# A minibinder for a Spirosomataceae Nudix hydrolase domain-containing protein

How does a helical binder grip a surface made largely of loops? This site on a Nudix hydrolase domain-containing protein from Spirosomataceae mixes glycines and prolines with hydrophobic side chains and scattered charges, so a partner must accommodate polar and nonpolar groups close together. All structures and binding effects here are predicted by computation; none is measured.

Target sequence: MTDNLQQEIARKYGNKIRVRVCGCLLKDGKILLLRHEGIGPKGHYWNVPGGQPEKGESLKKALLREFEEETHLNVKIGGLLCQREFIQPPLHAIEFYFEVSFLGGEAKLGSDPENVVILSQLKWFSEAEFEQIDPESKPDFLKEYIQFG

Starting 64-residue binder: GAAEKLDAKLLLILMVRANLVREYKEKGKPVDKDGIRGAAEKFRDYVRTPASKQAVEEVFEALQ

This is the structural model for those sequences.
């Protein structure tokens, strides 16, 4: 990529602070995580479902939509657990983490082009399984805010 | 268009990966460069515009 193209993409898409909404869905003592390939220094990252709100879309509406798109689940968005900065140039995001409750459906990884390029697995993790994930391959800070059961 | 928006998002993600690898190598921190590069192979098949295809290959060369 020429320096001009990289600079233009970074300027147009990377020179802004983004909002992300993220959902901690706990069911039967397990948390739902999605494996992101190529993310983080270990080459993969298990994260909670989430994404960016659309313009005019509330945070909770965005999170409902992201759960449907990424997991096919029907859920209820609860209270705010915490907020966090994610800074990995050219990305700069403020992330809001919500409690999420299960309402129905069977979790199935989304098949949209964006999802199939990055997301490779969907898995329910017990507390012990979550603890065994490499700290650099999970949102380790969530252990202070979630309760498995 | 929709294709251009998807391509731009994918390119941004690839740039984040390349920058992370460079940062960790400069700081002498462990990073799985080969795994990160391998995971990005799918991007070649998903970007649509000729400009995006060229940009993907340039990022891959930067990840070598």
């Amino acid at each position: 990529m020429t320096d001009n193209l990289q600079q233009e993409i970074a300027r147009k898409y990377g020179n802004k602070i983004r909002v992300r909404v993220c959902g901690c869905l706990l069911k039967d003592g397990k948390i739902l995580l999605l494996r992101h390939e190529g993310i983080g220094p270990k080459g993969h990252y298990w994260n909670v479902p989430g994404g960016q709100p659309e313009k005019g879309e509330s945070l909770k509406k965005a999170l409902l939509r992201e759960f449907e798109e990424e997991t096919h689940l029907n859920v209820k968005i609860g209270g705010l657990l915490c907020q966090r900065e994610f800074i990995q140039p050219p990305l700069h995001a403020i992330e809001f983490y919500f409690e999420v409750s299960f309402l129905g459906g069977e979790a199935k990884l989304g098949s949209d082009p964006e999802n199939v390029v990055i997301l490779s697995q969907l898995k329910w993790f017990s507390e012990a399984e979550f603890e065994q994930i490499d700290p650099e391959s999970k949102p380790d800070f969530l252990k202070e805010y979630i309760q498995f059961g | 268009g929709a294709a251009e928006k998807l391509d731009a998002k994918l390119l941004l993600i690839l740039m984040v990966r390349a920058n992370l690898v460079r940062e960790y190598k400069e700081k002498g921190k462990p990073v799985d460069k080969d795994g990160i590069r391998g995971a990005a192979e799918k991007f070649r098949d998903y970007v649509r515009t000729p400009a995006s295809k060229q940009a993907v290959e340039e990022v891959f060369e930067a990840l070598q």

Each variant is compared with the parent, the best design so far, and its replacements carry forward only if it becomes the new parent. Replacements are always in the binder.

## 1. Y46E

Y46, on helix 2, rests against target P113, V116 and V117. What Y46E produces is much weaker predicted binding. No reliable complex emerges, probably because a charged carboxylate substitutes poorly for an aromatic ring on this nonpolar patch.

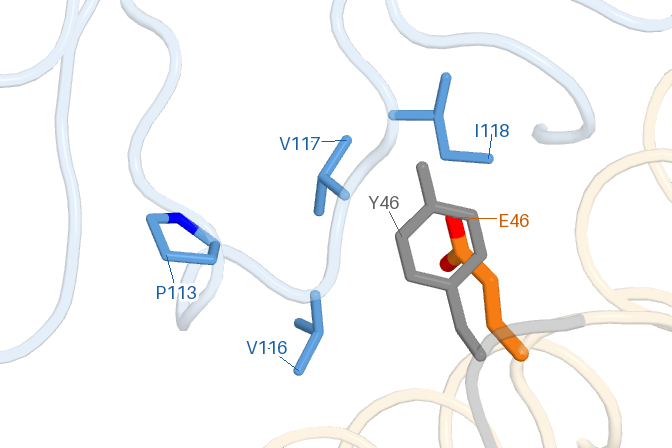
Y46E beside target P113, V116 and V117, with the old side chain gray, the new one orange and target residues blue. Here and below, any dashes link polar atoms that lie close in one sampled model; the text counts only contacts that most of the models share.

## 2. I36T

I36, on helix 2, grazes target G38, G40 and G43. The I36T variant is expected to keep roughly the parent's affinity and is not adopted. T36 makes no lasting contact, and the binder shifts: its K9 gains a hydrogen bond to target N115, while its R17 loses those to the target backbone. Such changes may cancel out.

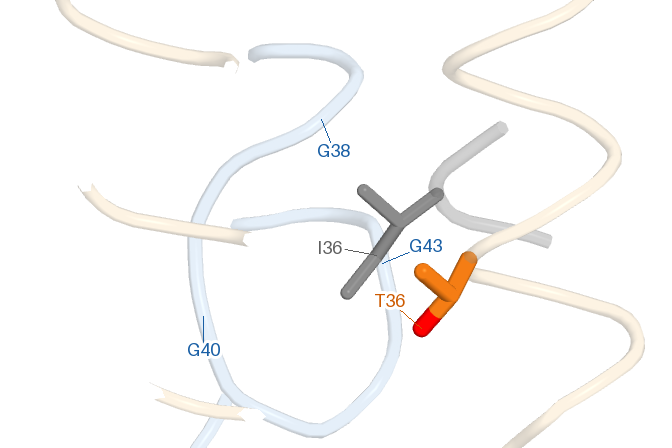
I36T near target G38, G40 and G43.

## 3. D32W

Loop residue D32 forms a backbone-to-backbone hydrogen bond with target P41 and touches target K42. In short, the prediction for D32W is far worse. The binder has no dependable placement; bulky tryptophan may disturb the loop shape that presents this bond.

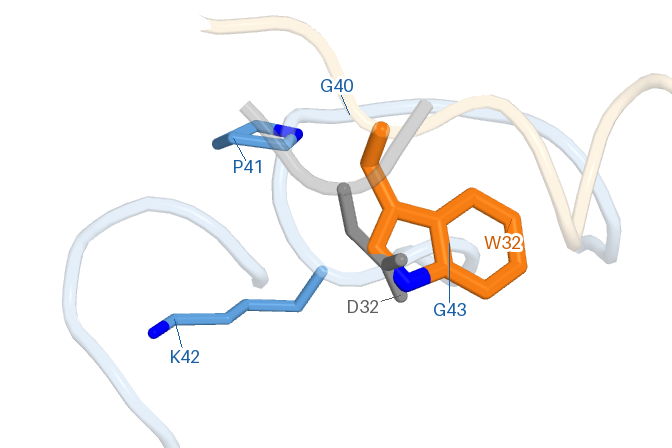
D32W beside target P41 and K42.

## 4. L12K/Y24W/I36V

On helix 1, L12 contacts target Y13, P90 and L91, and Y24 meets target P41; I36 brushes the target's glycine-rich loop. Note on L12K/Y24W/I36V: predicted affinity weakens. In a shifted pose, W24 still meets that loop and V36 skims it, but K12 lies near target R18. Repulsion between those positive charges is plausible, though not isolated.

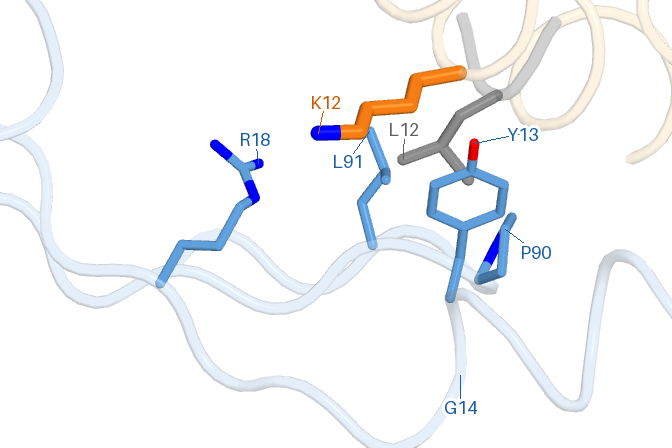
L12K among target Y13, R18, P90 and L91.

## 5. K9I/A39N/E58S

K9 forms a salt bridge with target E114, A39 touches target E37, and E58 touches target M1. What these replacements produce is far weaker modelled binding. No convincing arrangement is found. Losing the salt bridge could contribute, as could either other change.

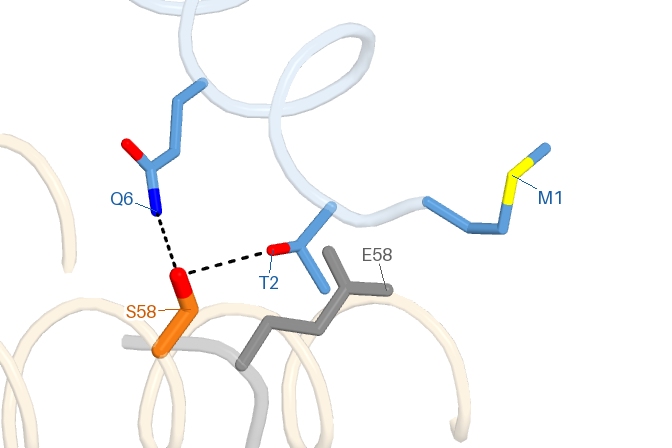
E58S near target M1, T2 and Q6.

## 6. K9L/L11F/L12N

Along helix 1, K9 pairs with target E114, L11 meets target I9, and L12 lies against target Y13, P90 and L91. This variant is predicted to lose much of its affinity. Its placement is uncertain, perhaps because it removes a charge pair while making a hydrophobic contact polar.

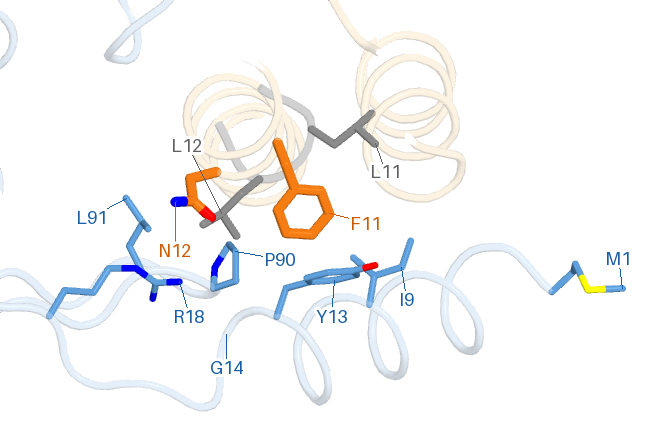
L12N and L11F near target I9, Y13, P90 and L91.

## 7. L12M/R17Y/K42V

L12 occupies the patch around target L91, R17 hydrogen-bonds to the backbone of target E37 and G38, and binder K42 touches target V117. Summed up, the computed outcome is much worse. With no trustworthy complex to inspect, the loss cannot be traced to any one replacement.

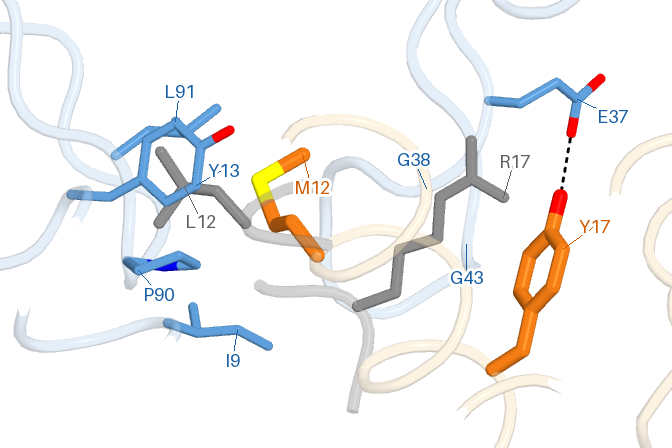
L12M and R17Y with target Y13, E37, G38 and L91.

## 8. M15S

M15, on helix 1, reaches target Q6, A10 and P90. Note on M15S: predicted affinity improves, and this becomes the parent. S15 keeps only the P90 contact. The binder shifts, giving up some contacts while its K5 gains a salt bridge with target E114 and its L6 reaches target I118. The smaller side chain may let the helix settle more favorably.

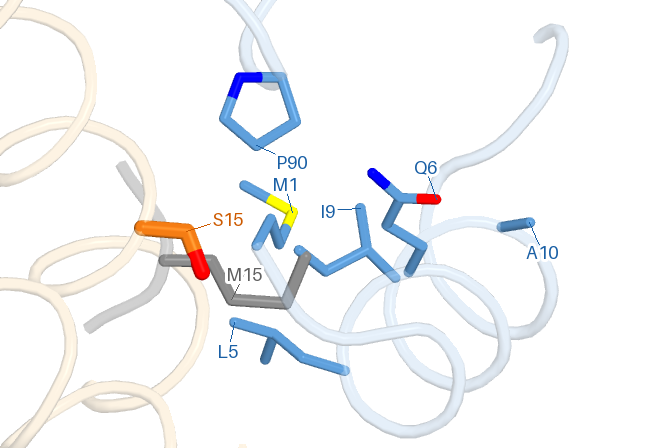
M15S beside target Q6, A10 and P90.

## 9. N19T

N19, on helix 1, hydrogen-bonds to the backbone of target P89. What N19T produces is weaker predicted binding. T19 keeps the bond, but among other changes the salt bridge from binder K5 to target E114 disappears. Reaching P89 with a shorter side chain may compromise the fit elsewhere.

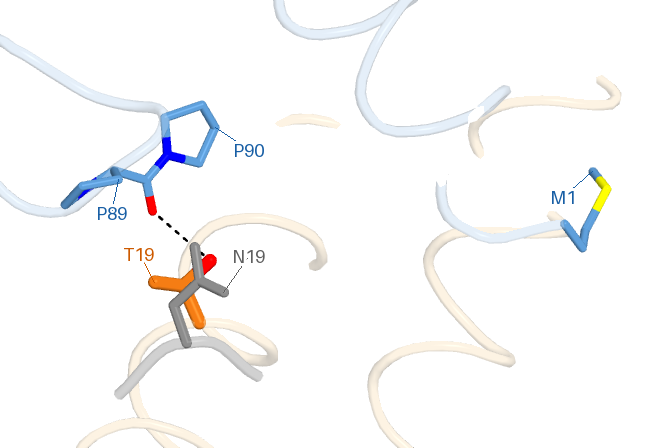
N19T beside target P89 and P90.

## 10. T49S

T49 sits in a binder loop without persistent target contact. The T49S variant is expected to lose affinity sharply. It has no well-defined bound position. Interface contacts do not explain this; an effect on the binder's own fold is possible.

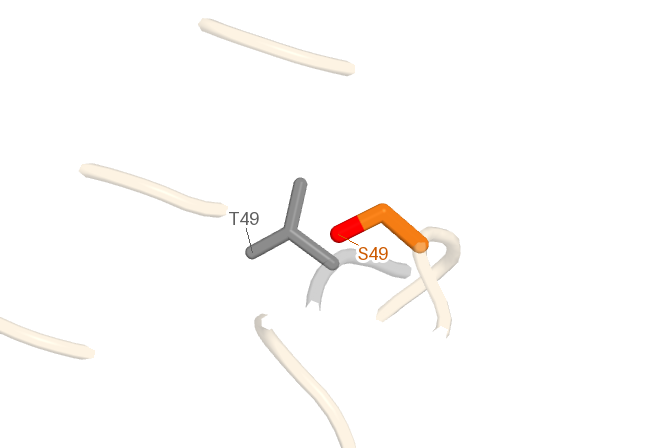
T49S laid onto the parent's pose, with no target residue close enough to draw.

## 11. I13T

I13, on helix 1, nestles against target G38, I39 and I118. The short verdict on I13T is a far worse prediction. T13 only grazes I39, and binder K5 and K9 lose polar links to target E114 and N115, respectively. Threonine is probably too small and polar for this hydrophobic space.

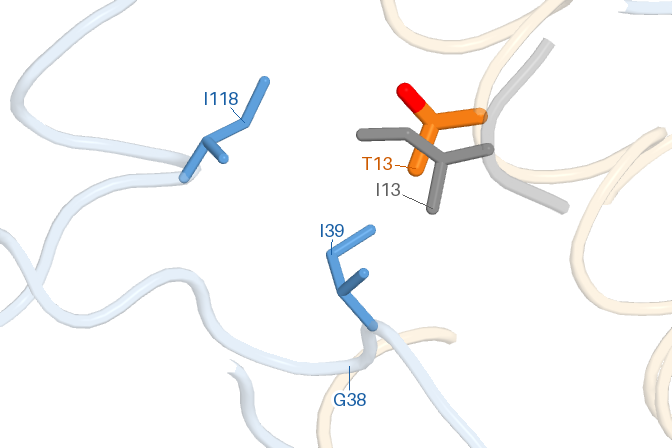
I13T among target G38, I39 and I118.

## 12. S15K/L20V/Q54E

S15 touches target P90, L20 meets target P41, and Q54, on helix 3, meets target L5. Note on this combination: computed affinity falls steeply. No reliable pose remains. A long side chain at 15 may undo the benefit of serine, although the other replacements could also be responsible.

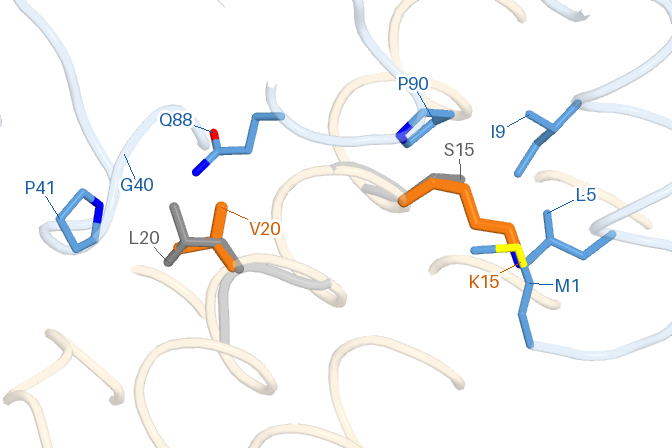
S15K and L20V laid onto the parent's pose, near target P41, Q88 and P90.

## 13. L6I

L6, early in helix 1, contacts target E114, V117 and I118. What L6I produces is much weaker modelled binding. I6 trades target I118 for P113, binder L10 also loses I118, and binder K9 loses its bond to target N115. Branching nearer the backbone may disrupt the fit of this whole stretch.

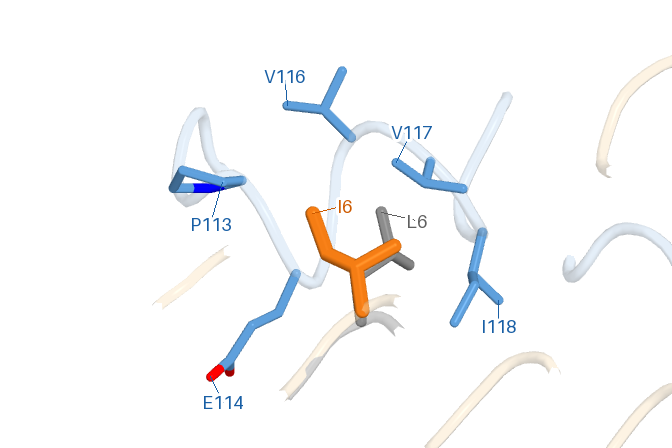
L6I beside target P113, E114, V117 and I118.

## 14. L12F/I13F/R17Y

L12 touches target P90 and L91, I13 touches target G38, I39 and I118, and R17 now bonds to the backbone of target G38 and G40. This variant is predicted to lose affinity. F12 adds target Y13 and R18, F13 loses G38, and Y17 bonds to the backbone of target G40 and G43. The rings may crowd the helix, but the contacts give no clear cause.

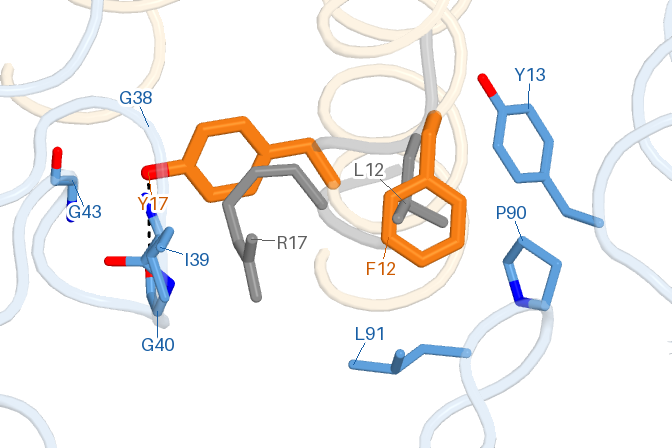
R17Y and L12F with target Y13, G40, G43 and L91.

## 15. A8Q/L12I/A51G

The backbone of A8 hydrogen-bonds to target Y13, L12 rests on target P90 and L91, and A51 skims target L5 and E8. In brief, the prediction is far worse. No bound geometry is dependable. Altered packing on helix 1, or glycine loosening helix 3, could contribute.

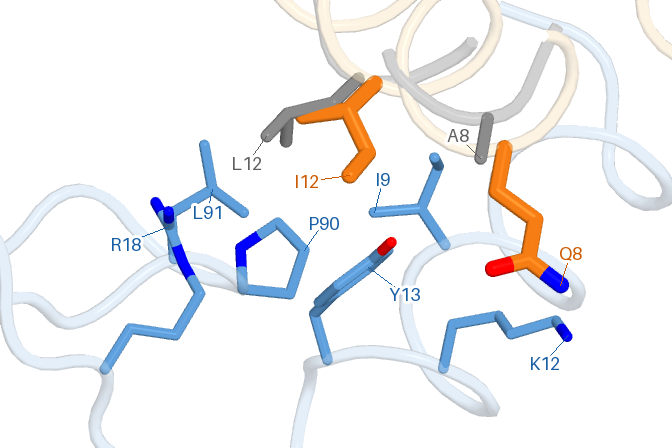
L12I and A8Q near target Y13, P90 and L91.

## 16. Y24K/A51V/A55L

Y24 lies against target P41 and hydrogen-bonds to target E136, while A51 and A55 lightly touch target L5. Note on Y24K/A51V/A55L: expected affinity drops greatly. The complex is unresolved, possibly through loss of the tyrosine's contacts or added bulk on helix 3.

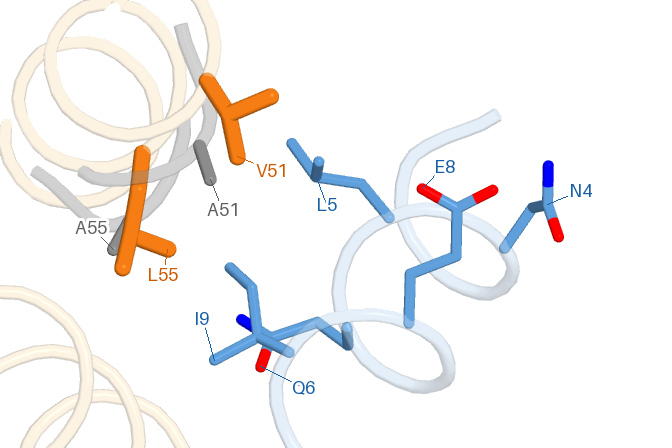
A51V and A55L facing target L5, E8 and I9.

## 17. D32T

D32 still bonds to target P41 through its backbone and touches target K42. What D32T produces is far weaker predicted binding. As with tryptophan, no credible pose appears, so bulk alone is an unlikely explanation. Aspartate may favor a loop conformation that neither substitute supports.

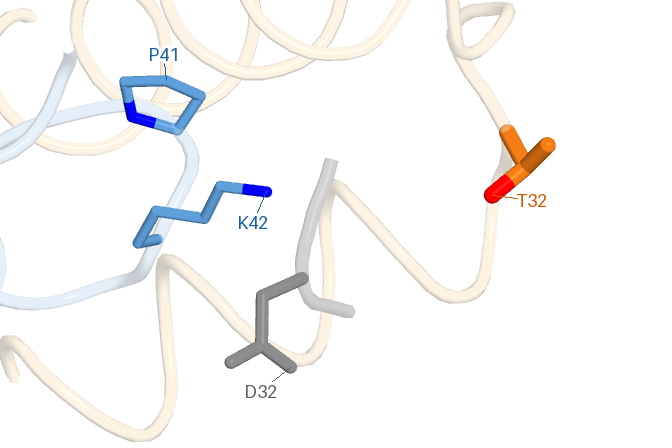
D32T laid onto the parent's pose beside target P41 and K42.

## 18. L11G/R17Q/D45K

L11 brushes target L5, I9 and K12, R17 bonds to the backbone of target G38 and G40, and D45, on helix 2, has no stable target contact. This variant is predicted to gain substantial affinity and becomes the parent. Q17 keeps both backbone bonds, G11 grazes target Y13, and K45 stays off the interface. Binder K29 gains a salt bridge with target E136, and binder Y24 now also presses against E136, though binder L6 loses target I118. Less bulk at 11, a neutral donor at 17 or altered surface charge may help; none is tested alone.

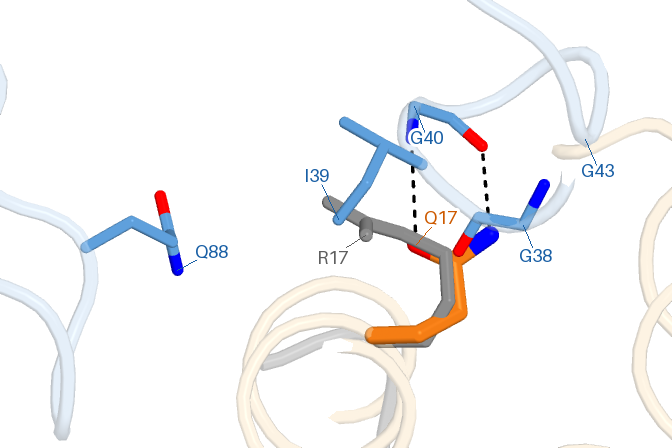
R17Q beside target G38, I39 and G40.

## The resulting design

The best design is M15S/L11G/R17Q/D45K, with a confidently modelled interface and far better predicted binding than the start.

Final sequence: GAAEKLDAKLGLILSVQANLVREYKEKGKPVDKDGIRGAAEKFRKYVRTPASKQAVEEVFEALQ

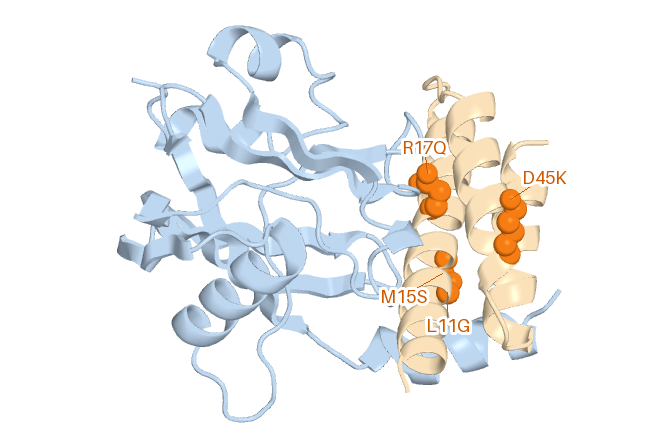
The final complex, with the target pale blue, the binder pale orange and side chains that differ from the start as orange spheres.

## What this target wants

The predictions favor an interface carried mainly by helix 1, with closely fitted hydrophobic side chains: leucine at 6 against target E114 and V117, and isoleucine at 13 against target I39 and I118. Leucine also seems suited to 12, although that position changes only alongside others. On helix 2, tyrosine at 46 covers target V117.

Around this packing, they favor hydrogen bonds to the target's loop backbone, from asparagine at 19, glutamine at 17 and the backbone of aspartate at 32. In the best model, binder K9 and K29 pair with target E114 and E136, respectively, and binder Y24 spans target P41 and E136. Serine is preferred over methionine at 15, while G11, Q17 and K45 are supported only as a set.

The predictions argue against glutamate at 46, threonine at 13 or 19, and threonine or tryptophan at 32, and more tentatively against positive charge near target R18. Chemical similarity is no guarantee here: L6I and T49S both carry large predicted losses.